A minibinder meets phage tail assembly chaperone G

A phenylalanine sits near the start of a helix in phage tail assembly chaperone G from Vagococcus salmoninarum. It belongs to a largely helical site that mixes hydrophobic side chains with glutamates, glutamines and stretches of loop. Here a 75-residue minibinder is mutated against that site, with each design built on the running best. Every structure and outcome below is a computer prediction, and none has been measured.

The target sequence is: MSKIKEFKLELFDEKTEGVETITVHKFVSTGDLYETIEVAERFENPELTFKEQIDTAMGVITSVFGGQKTSDGKKVDAKLIKERLSSEDFMTVAQEIIMIKTGQDPNWTPPVAN

The starting binder is: MDELEFTEEEARRIREAAEPIRRLIREGGSLEEVARLAARELEEFRRAFPDNPPAQKSLDFRVFFILVKYRILNQ

Co-folded model of the target and the binder:
């Protein structure tokens, strides 16, 4: 179905010392668009701290992956993401979710300044 | 995640870097103009603070959401 979008999350698996990919297929609703605008408006607050930015981004990730199960039977939540999602990937995963939820191409880049 | 807090100076510099972008949006700049300014501000910040990747990432993330909202509102 063209309205169902695919989301992927790579989590470190301590037993294999490799990455497990969790895939979610989810209908992207008008509610998702409203939530995205609310997130963006939160970032308009100049007083927003970096911790608050990180917590907001965590909410974006858990909105899609929360409640999923890992291959070792653990429930995906904020605690598991803190333990198993690479710090290098955290911002990118949140951004990719937003790109998908807003109907944008994940490969889209803004125009380059001349 | 040991670097979840910024000094007041760092926080101020991040806020100041984003302000020209917000101003251009309020003044009716096109999405292309805003995106170009955003790219310049991010590059300038990286040059000014090369040894502070967390601050760079905080600004990157803030700018990302500014552009996302503006793109949504311009359809």
């Amino acid at each position: 179905m063209s309205k169902i979008k695919e989301f992927k999350l790579e989590l470190f698996d301590e037993k294999t010392e490799g990455v497990e990919t969790i895939t979610v297929h989810k209908f992207v609703s008008t509610g998702d668009l409203y939530e995205t605008i609310e997130v963006a408006e939160r970032f308009e607050n100049p007083e927003l701290t970096f911790k608050e930015q990180i917590d907001t981004a965590m909410g974006v990730i858990t909105s899609v992956f929360g409640g999923q199960k890992t291959s070792d039977g653990k429930k995906v939540d904020a605690k598991l993401i803190k333990e198993r999602l690479s710090s290098e990937d955290f911002m990118t995963v949140a951004q990719e979710i937003i790109m998908i939820k807003t109907g944008q191409d994940p490969n889209w880049t803004p125009p380059v300044a001349n | 995640m040991d670097e979840l807090e910024f000094t007041e100076e760092e926080a101020r510099r991040i806020r100041e870097a984003a302000e020209p972008i917000r101003r251009l949006i309020r003044e009716g700049g096109s999405l292309e103009e805003v995106a170009r300014l955003a790219a310049r501000e991010l590059e300038e910040f990286r040059r000014a603070f090369p040894d502070n990747p967390p601050a760079q990432k905080s600004l990157d993330f803030r700018v990302f959401f500014i552009l996302v909202k503006y793109r949504i509102l311009n359809q």

The binder meets the target mainly through its third helix, with further contacts from its opening loop and its other helices. All mutations are in the binder.

Does binding survive K69A intact? No, it is predicted to weaken sharply. Lys69, on the binder's third helix, lies against target Ala40 and forms salt bridges with target Glu41 and Glu44. Alanine has neither the charge nor the reach for those bridges, which may be why the mutant cannot be placed reliably on the target. The starting design remains the running best.

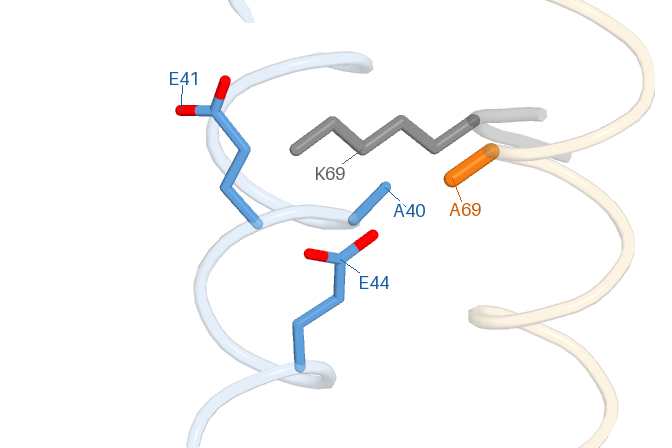
K69A beside target Ala40, Glu41 and Glu44, with the old side chain in gray, the new one in orange and target residues in blue. The close-ups each come from a single predicted structure, whose polar contacts are dashed; a bond that most other predictions lack is treated as absent in the text.

Can F64E be regarded as beneficial for engaging the target? No, the prediction is that it does severe harm. Binder Phe64, also on the third helix, rests against target Gln95, Ile98 and Met99. With glutamate there, no dependable complex emerges, plausibly because a charge is costly to bury against this mostly hydrophobic patch. Phenylalanine stays.

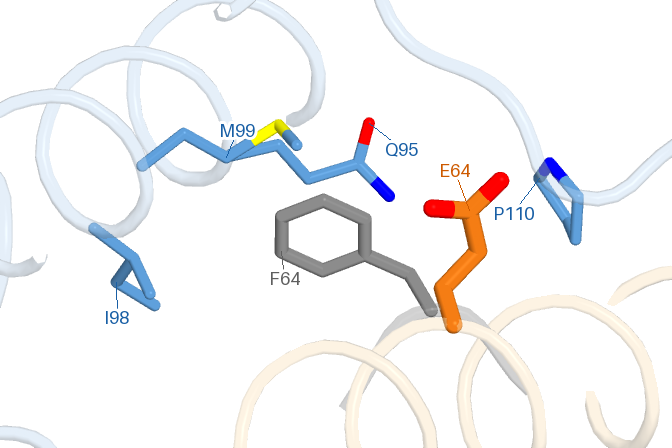
F64E with target Gln95, Ile98, Met99 and Pro110.

Were the binder to carry K57M, how would it fare? Likely far better than the running best, by prediction. Lys57 on the binder's third helix only grazes target Met91, whereas methionine settles against target Phe50. A flexible, uncharged side chain probably suits that aromatic surface. Nearby, binder Asp60 gains contact with target Met91 and a hydrogen bond to target Gln95. This design becomes the running best.

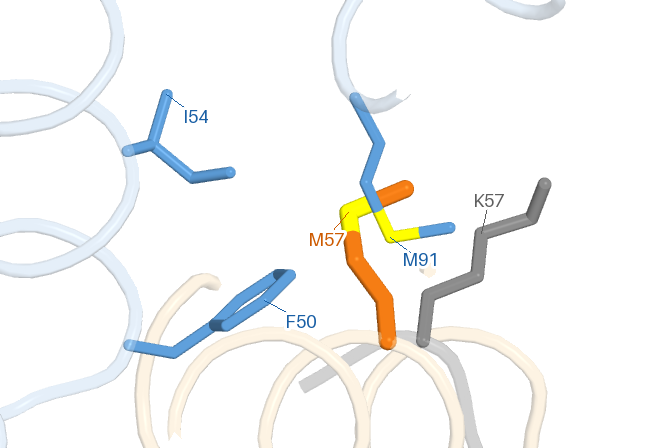
K57M with target Phe50, Ile54 and Met91.

Following F6Y and A39V, how does the binder compare with the running best? Its predicted binding is worse. In the binder's opening loop, Tyr6 keeps the old contact with target Phe50 and adds a hydrogen bond to target Gln53. On the second helix, Ala39 only brushes target Val112, while valine meets target Pro110 and Pro111. Binder Met57 also reaches target Ile54. These gains do not explain the decline, and neither mutation can be blamed alone. Both are dropped.

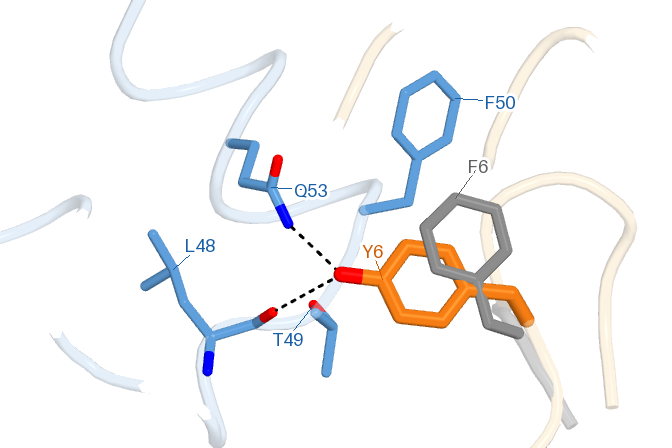
F6Y with target Leu48, Thr49, Phe50 and Gln53.

Does binding come through K69L intact? No, it is computed to be much weaker. Leucine touches target Ala40 but gives up the salt bridges to target Glu41 and Glu44, and binder Asp60 loses its hydrogen bond. Binder Arg22 picks up a salt bridge to target Glu44, apparently too little to compensate. The lysine is retained.

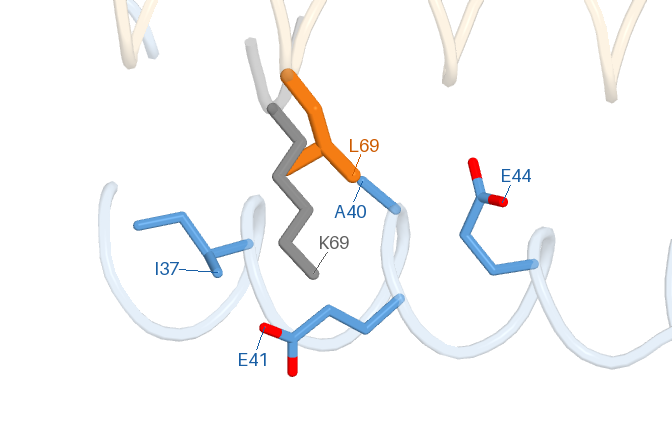
K69L with target Ile37, Ala40, Glu41 and Glu44.

Can F61I be counted as a benefit? No, it is predicted to be detrimental. Phe61 on the binder's third helix spans target Phe43, Ala57 and Met91, and the smaller isoleucine no longer reaches that alanine. Binder Asp60 loses its contacts, and binder Leu4 loses its backbone hydrogen bond with target Lys51. The flat ring seems to fill this space better than a branched chain, and it stays.

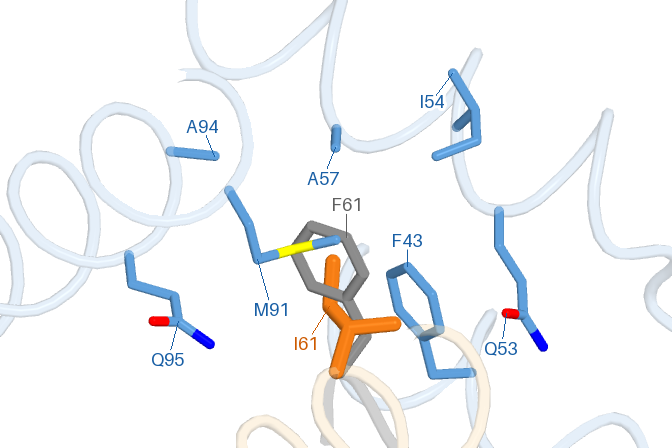
F61I among target residues including Phe43, Ala57 and Met91.

If the binder carried F64M, how would it do against the target? It is expected to do far worse than the running best. Methionine keeps contact with target Gln95 and Ile98 but misses Met99. Binder Ile72 also leaves target Ile37, and binder Asp60 loses its hydrogen bond. Hydrophobicity alone appears insufficient at position 64, and the mutation is discarded.

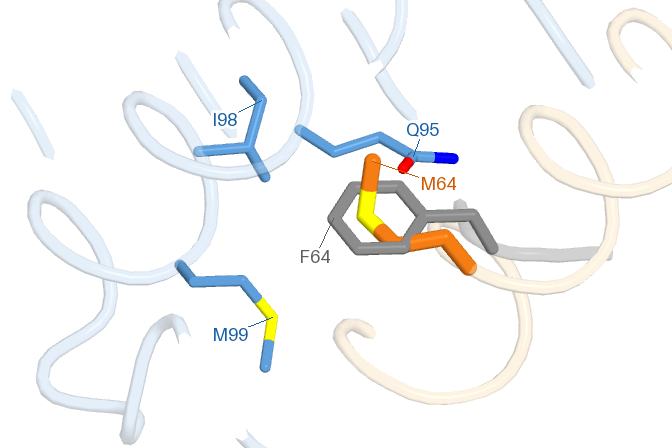
F64M with target Gln95, Ile98 and Met99.

After D60W and F64Q, how does the binder compare with the running best? Its modelled binding is far worse. The pair replaces the aspartate that meets target Met91 and Gln95 with a bulky ring, and the ring that covers target Gln95, Ile98 and Met99 with a polar amide. The resulting complex is too uncertain to read contacts from. Either mutation could be responsible, and neither is kept.

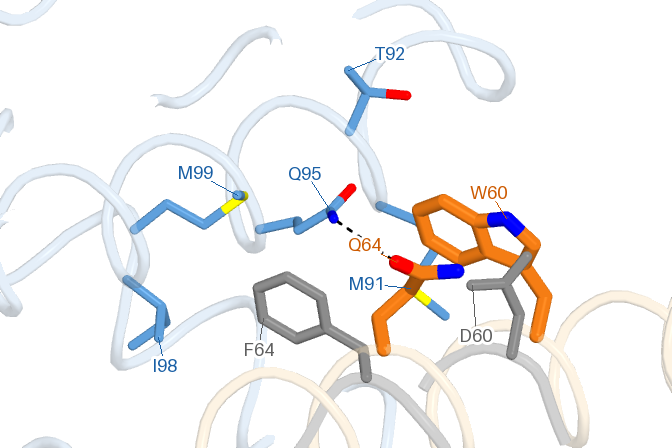
D60W and F64Q with target Met91, Thr92, Gln95, Ile98 and Met99.

Does binding survive A35E and S58L intact? Yes, it is predicted to stay about the same. Ala35 on the binder's second helix has no stable partner, while glutamate touches and hydrogen bonds to target Trp108. On the third helix, Ser58 touches target Phe50 and hydrogen bonds to target Gln53, while leucine simply leans on that glutamine. Binder Leu42 gains contact with target Pro111 and Ala113, and binder Arg46 with that same alanine, but binder Leu4 and Asp60 lose their hydrogen bonds. Gains and losses may cancel, and the running best is unchanged.

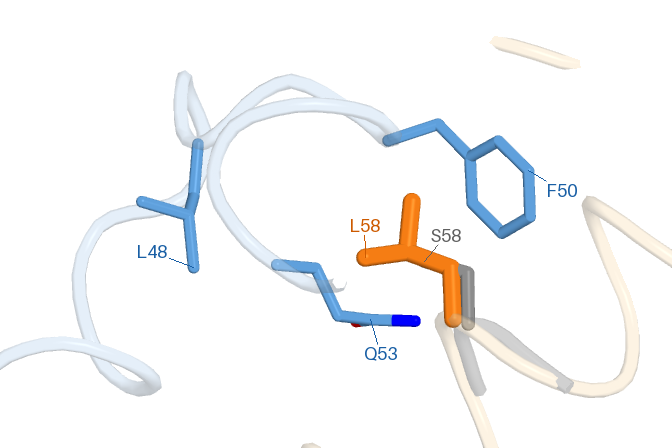
S58L with target Leu48, Phe50 and Gln53.

Is S58Y beneficial for engaging the target? No, it is computed to be strongly detrimental. The small serine fits beside target Phe50 and Gln53, whereas the tyrosine design finds no convincing placement. Since leucine is tolerated here, at least alongside A35E, the trouble may be the bulk of a rigid ring more than the loss of serine's hydrogen bond. Serine stays.

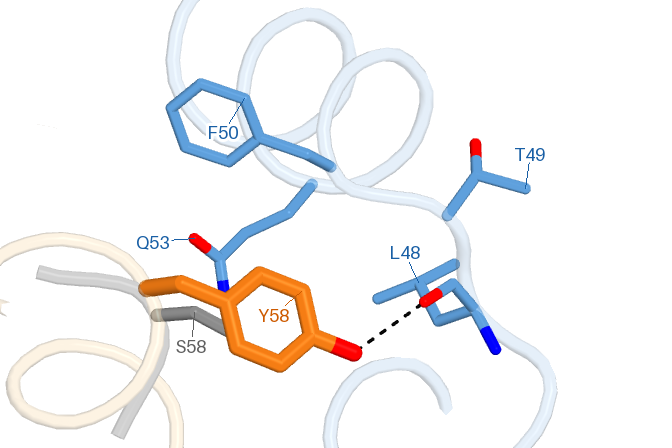
S58Y with target Leu48, Thr49, Phe50 and Gln53.

Were the binder to carry R62F, how would it fare? Likely worse than the running best, according to the prediction. Arg62 on the binder's third helix hydrogen bonds to the backbone of target Phe43, Asn45 and Leu48, where a helix gives way to a loop. Phenylalanine has no side-chain donors and only skims target Phe43 and Gln53, which probably accounts for the decline. Binder Ser58 gains a backbone hydrogen bond to target Gln53, while binder Asp60 loses its bond to target Gln95. Arginine is kept.

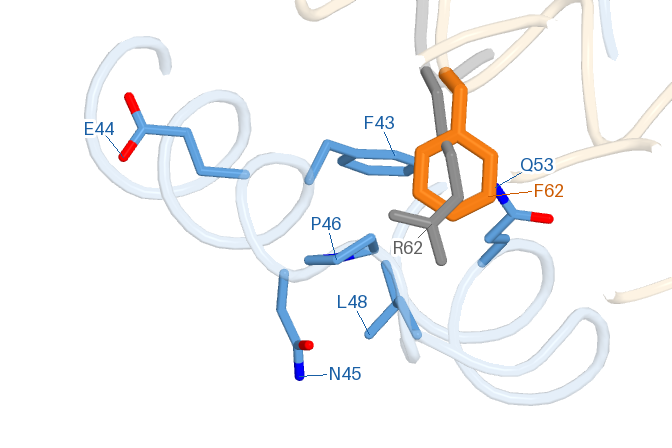
R62F with target Phe43, Glu44, Asn45, Pro46, Leu48 and Gln53.

Following M57T and F64T, how does the binder measure up to the running best? It is predicted to bind far worse. Binder Met57 normally reaches target Phe50, and binder Phe64 the patch around target Ile98, but the double mutant yields no trustworthy arrangement. Threonine is short, polar and a modest helix former, so it could hurt at either position. Both mutations are left behind.

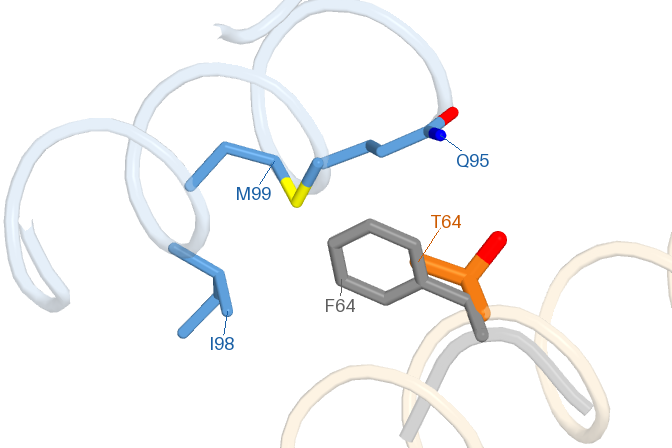
F64T with target Gln95, Ile98 and Met99.

Does binding withstand F64W? No, modelled binding weakens greatly. Tryptophan keeps the contacts with target Gln95, Ile98 and Met99 and adds Pro110. Around it, binder Asp60 loses its contacts and binder Val68 shifts from target Ile98 to Met99, although binder Arg22 and Ser58 gain hydrogen bonds. The larger ring may push its neighbors out of a better fit. Phenylalanine remains.

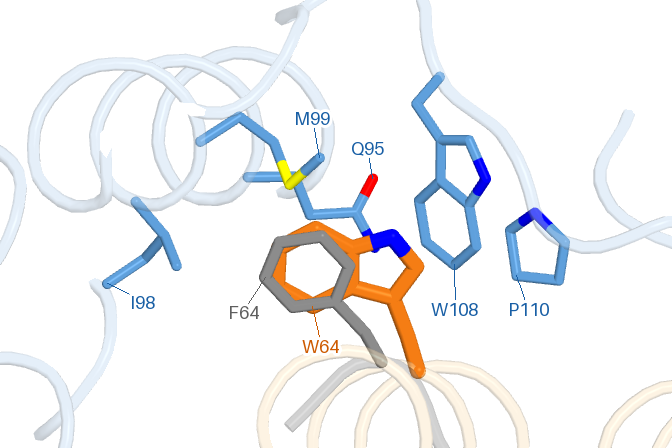
F64W with target Gln95, Ile98, Met99, Trp108 and Pro110.

Can L4F be regarded as helpful? Yes, it is predicted to be beneficial. Leu4 in the binder's opening loop touches target Phe50 and Lys51 and shares a backbone hydrogen bond with the lysine. Phenylalanine keeps only the packing against that lysine, and binder Arg15 loses contact with target Pro46. The contacts do not explain the gain. L4F joins K57M in the running best.

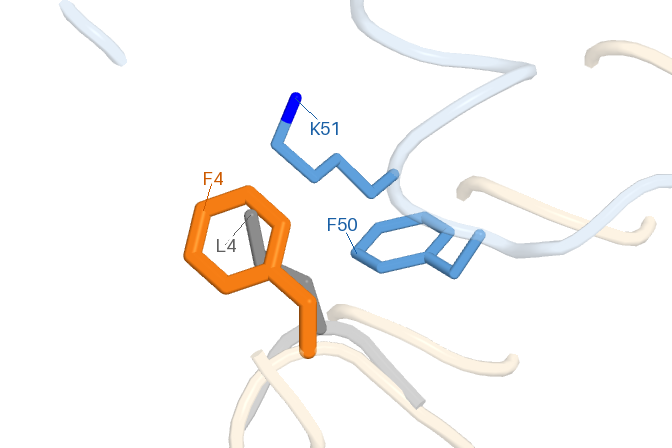
L4F with target Phe50 and Lys51.

Were this updated binder to carry K69L, how would it fare? It is expected to bind far worse than the running best. Leucine lies against target Ile37 and Ala40, but the lysine's salt bridges to target Glu41 and Glu44 are gone. Binder Arg22 again pairs with target Glu44 and binder Arg15 returns to target Pro46, while binder Asp60 loses its hydrogen bond and binder Phe61 leaves target Ala94. Hydrophobic contact seems a poor substitute for charge here, and lysine stays.

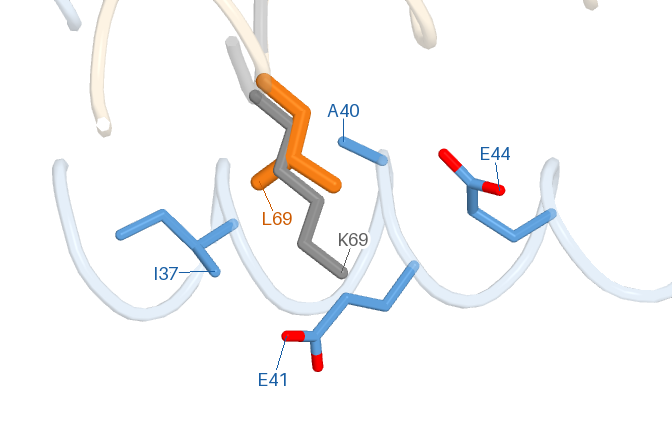
K69L beside target Ile37, Ala40, Glu41 and Glu44.

With S58N and F65G, how does the binder compare with the running best? Its computed binding is far worse. Binder Asn58 still hydrogen bonds to target Gln53 but lacks serine's contact with target Phe50. Phe65 on the binder's third helix nestles among target Val39, Ala40, Phe43 and Ile98, a surface glycine hardly reaches. Binder Arg62 and Lys69 lose some of their polar contacts, while binder Arg22 gains bonds to target Glu44. An emptied pocket and a looser helix are plausible causes, though the mutations are not tested separately. Neither is kept.

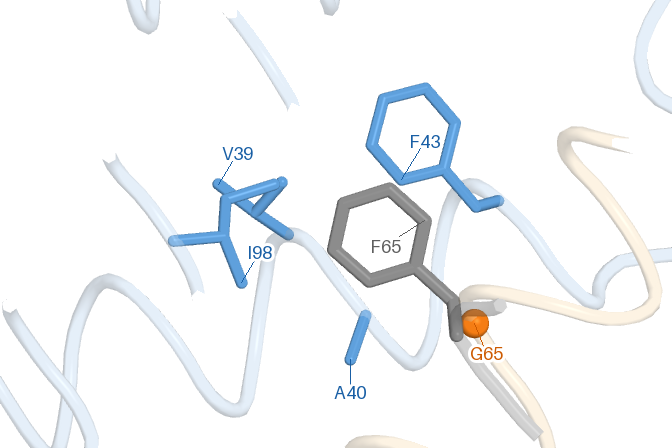
F65G with target Val39, Ala40, Phe43 and Ile98.

Does binding survive A18Q and A35R intact? Yes, and it is predicted to improve. Neither position 18 on the binder's first helix nor position 35 on its second holds a lasting contact with the target, before or after. Binder Arg15 regains target Pro46, but the contacts offer no clear explanation, and neither mutation can take the credit alone. Both are carried forward.

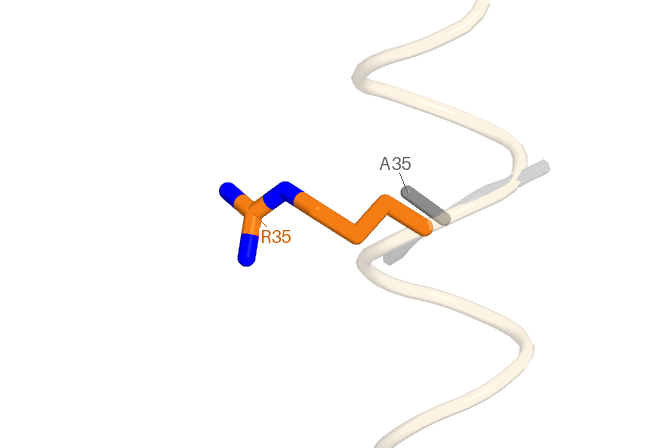
A35R, with no target residue close enough to be drawn.

The best design overall combines L4F, A18Q, A35R and K57M. It is predicted to bind far better than the start, with a confidently modelled interface in which binder Phe4 now rests on target Phe50.

Its sequence is: MDEFEFTEEEARRIREAQEPIRRLIREGGSLEEVRRLAARELEEFRRAFPDNPPAQMSLDFRVFFILVKYRILNQ

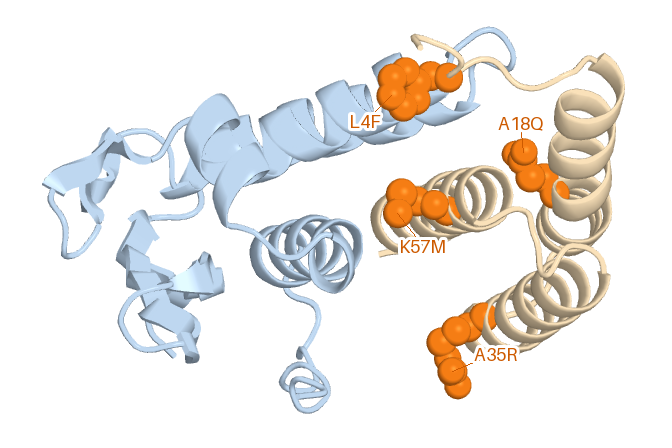
The whole final complex, with the target in pale blue, the binder in pale orange and the side chains that differ from the start as orange spheres.

What the predictions favor against this target is a binder helix with phenylalanines at 61, 64 and 65, covering the hydrophobic surface around target Phe43, Met91 and Ile98. Position 64 is particularly selective, as glutamate, methionine and tryptophan each fare far worse. Isoleucine falls short at 61, while the evidence at 65 comes only from a paired mutation. Beside this core, the predictions favor lysine at 69 for target Glu41 and Glu44, and arginine at 62 for the target's backbone.

Near target Phe50, they favor methionine over lysine at binder position 57 and phenylalanine over leucine at 4, with serine preferred to tyrosine at 58. Glutamine at 18 and arginine at 35 help as a pair, for unclear reasons. The changes to avoid, on these predictions, are resizing the core rings or making them polar, trading binder Lys69 or Arg62 for hydrophobic residues, and crowding position 58 with a large ring.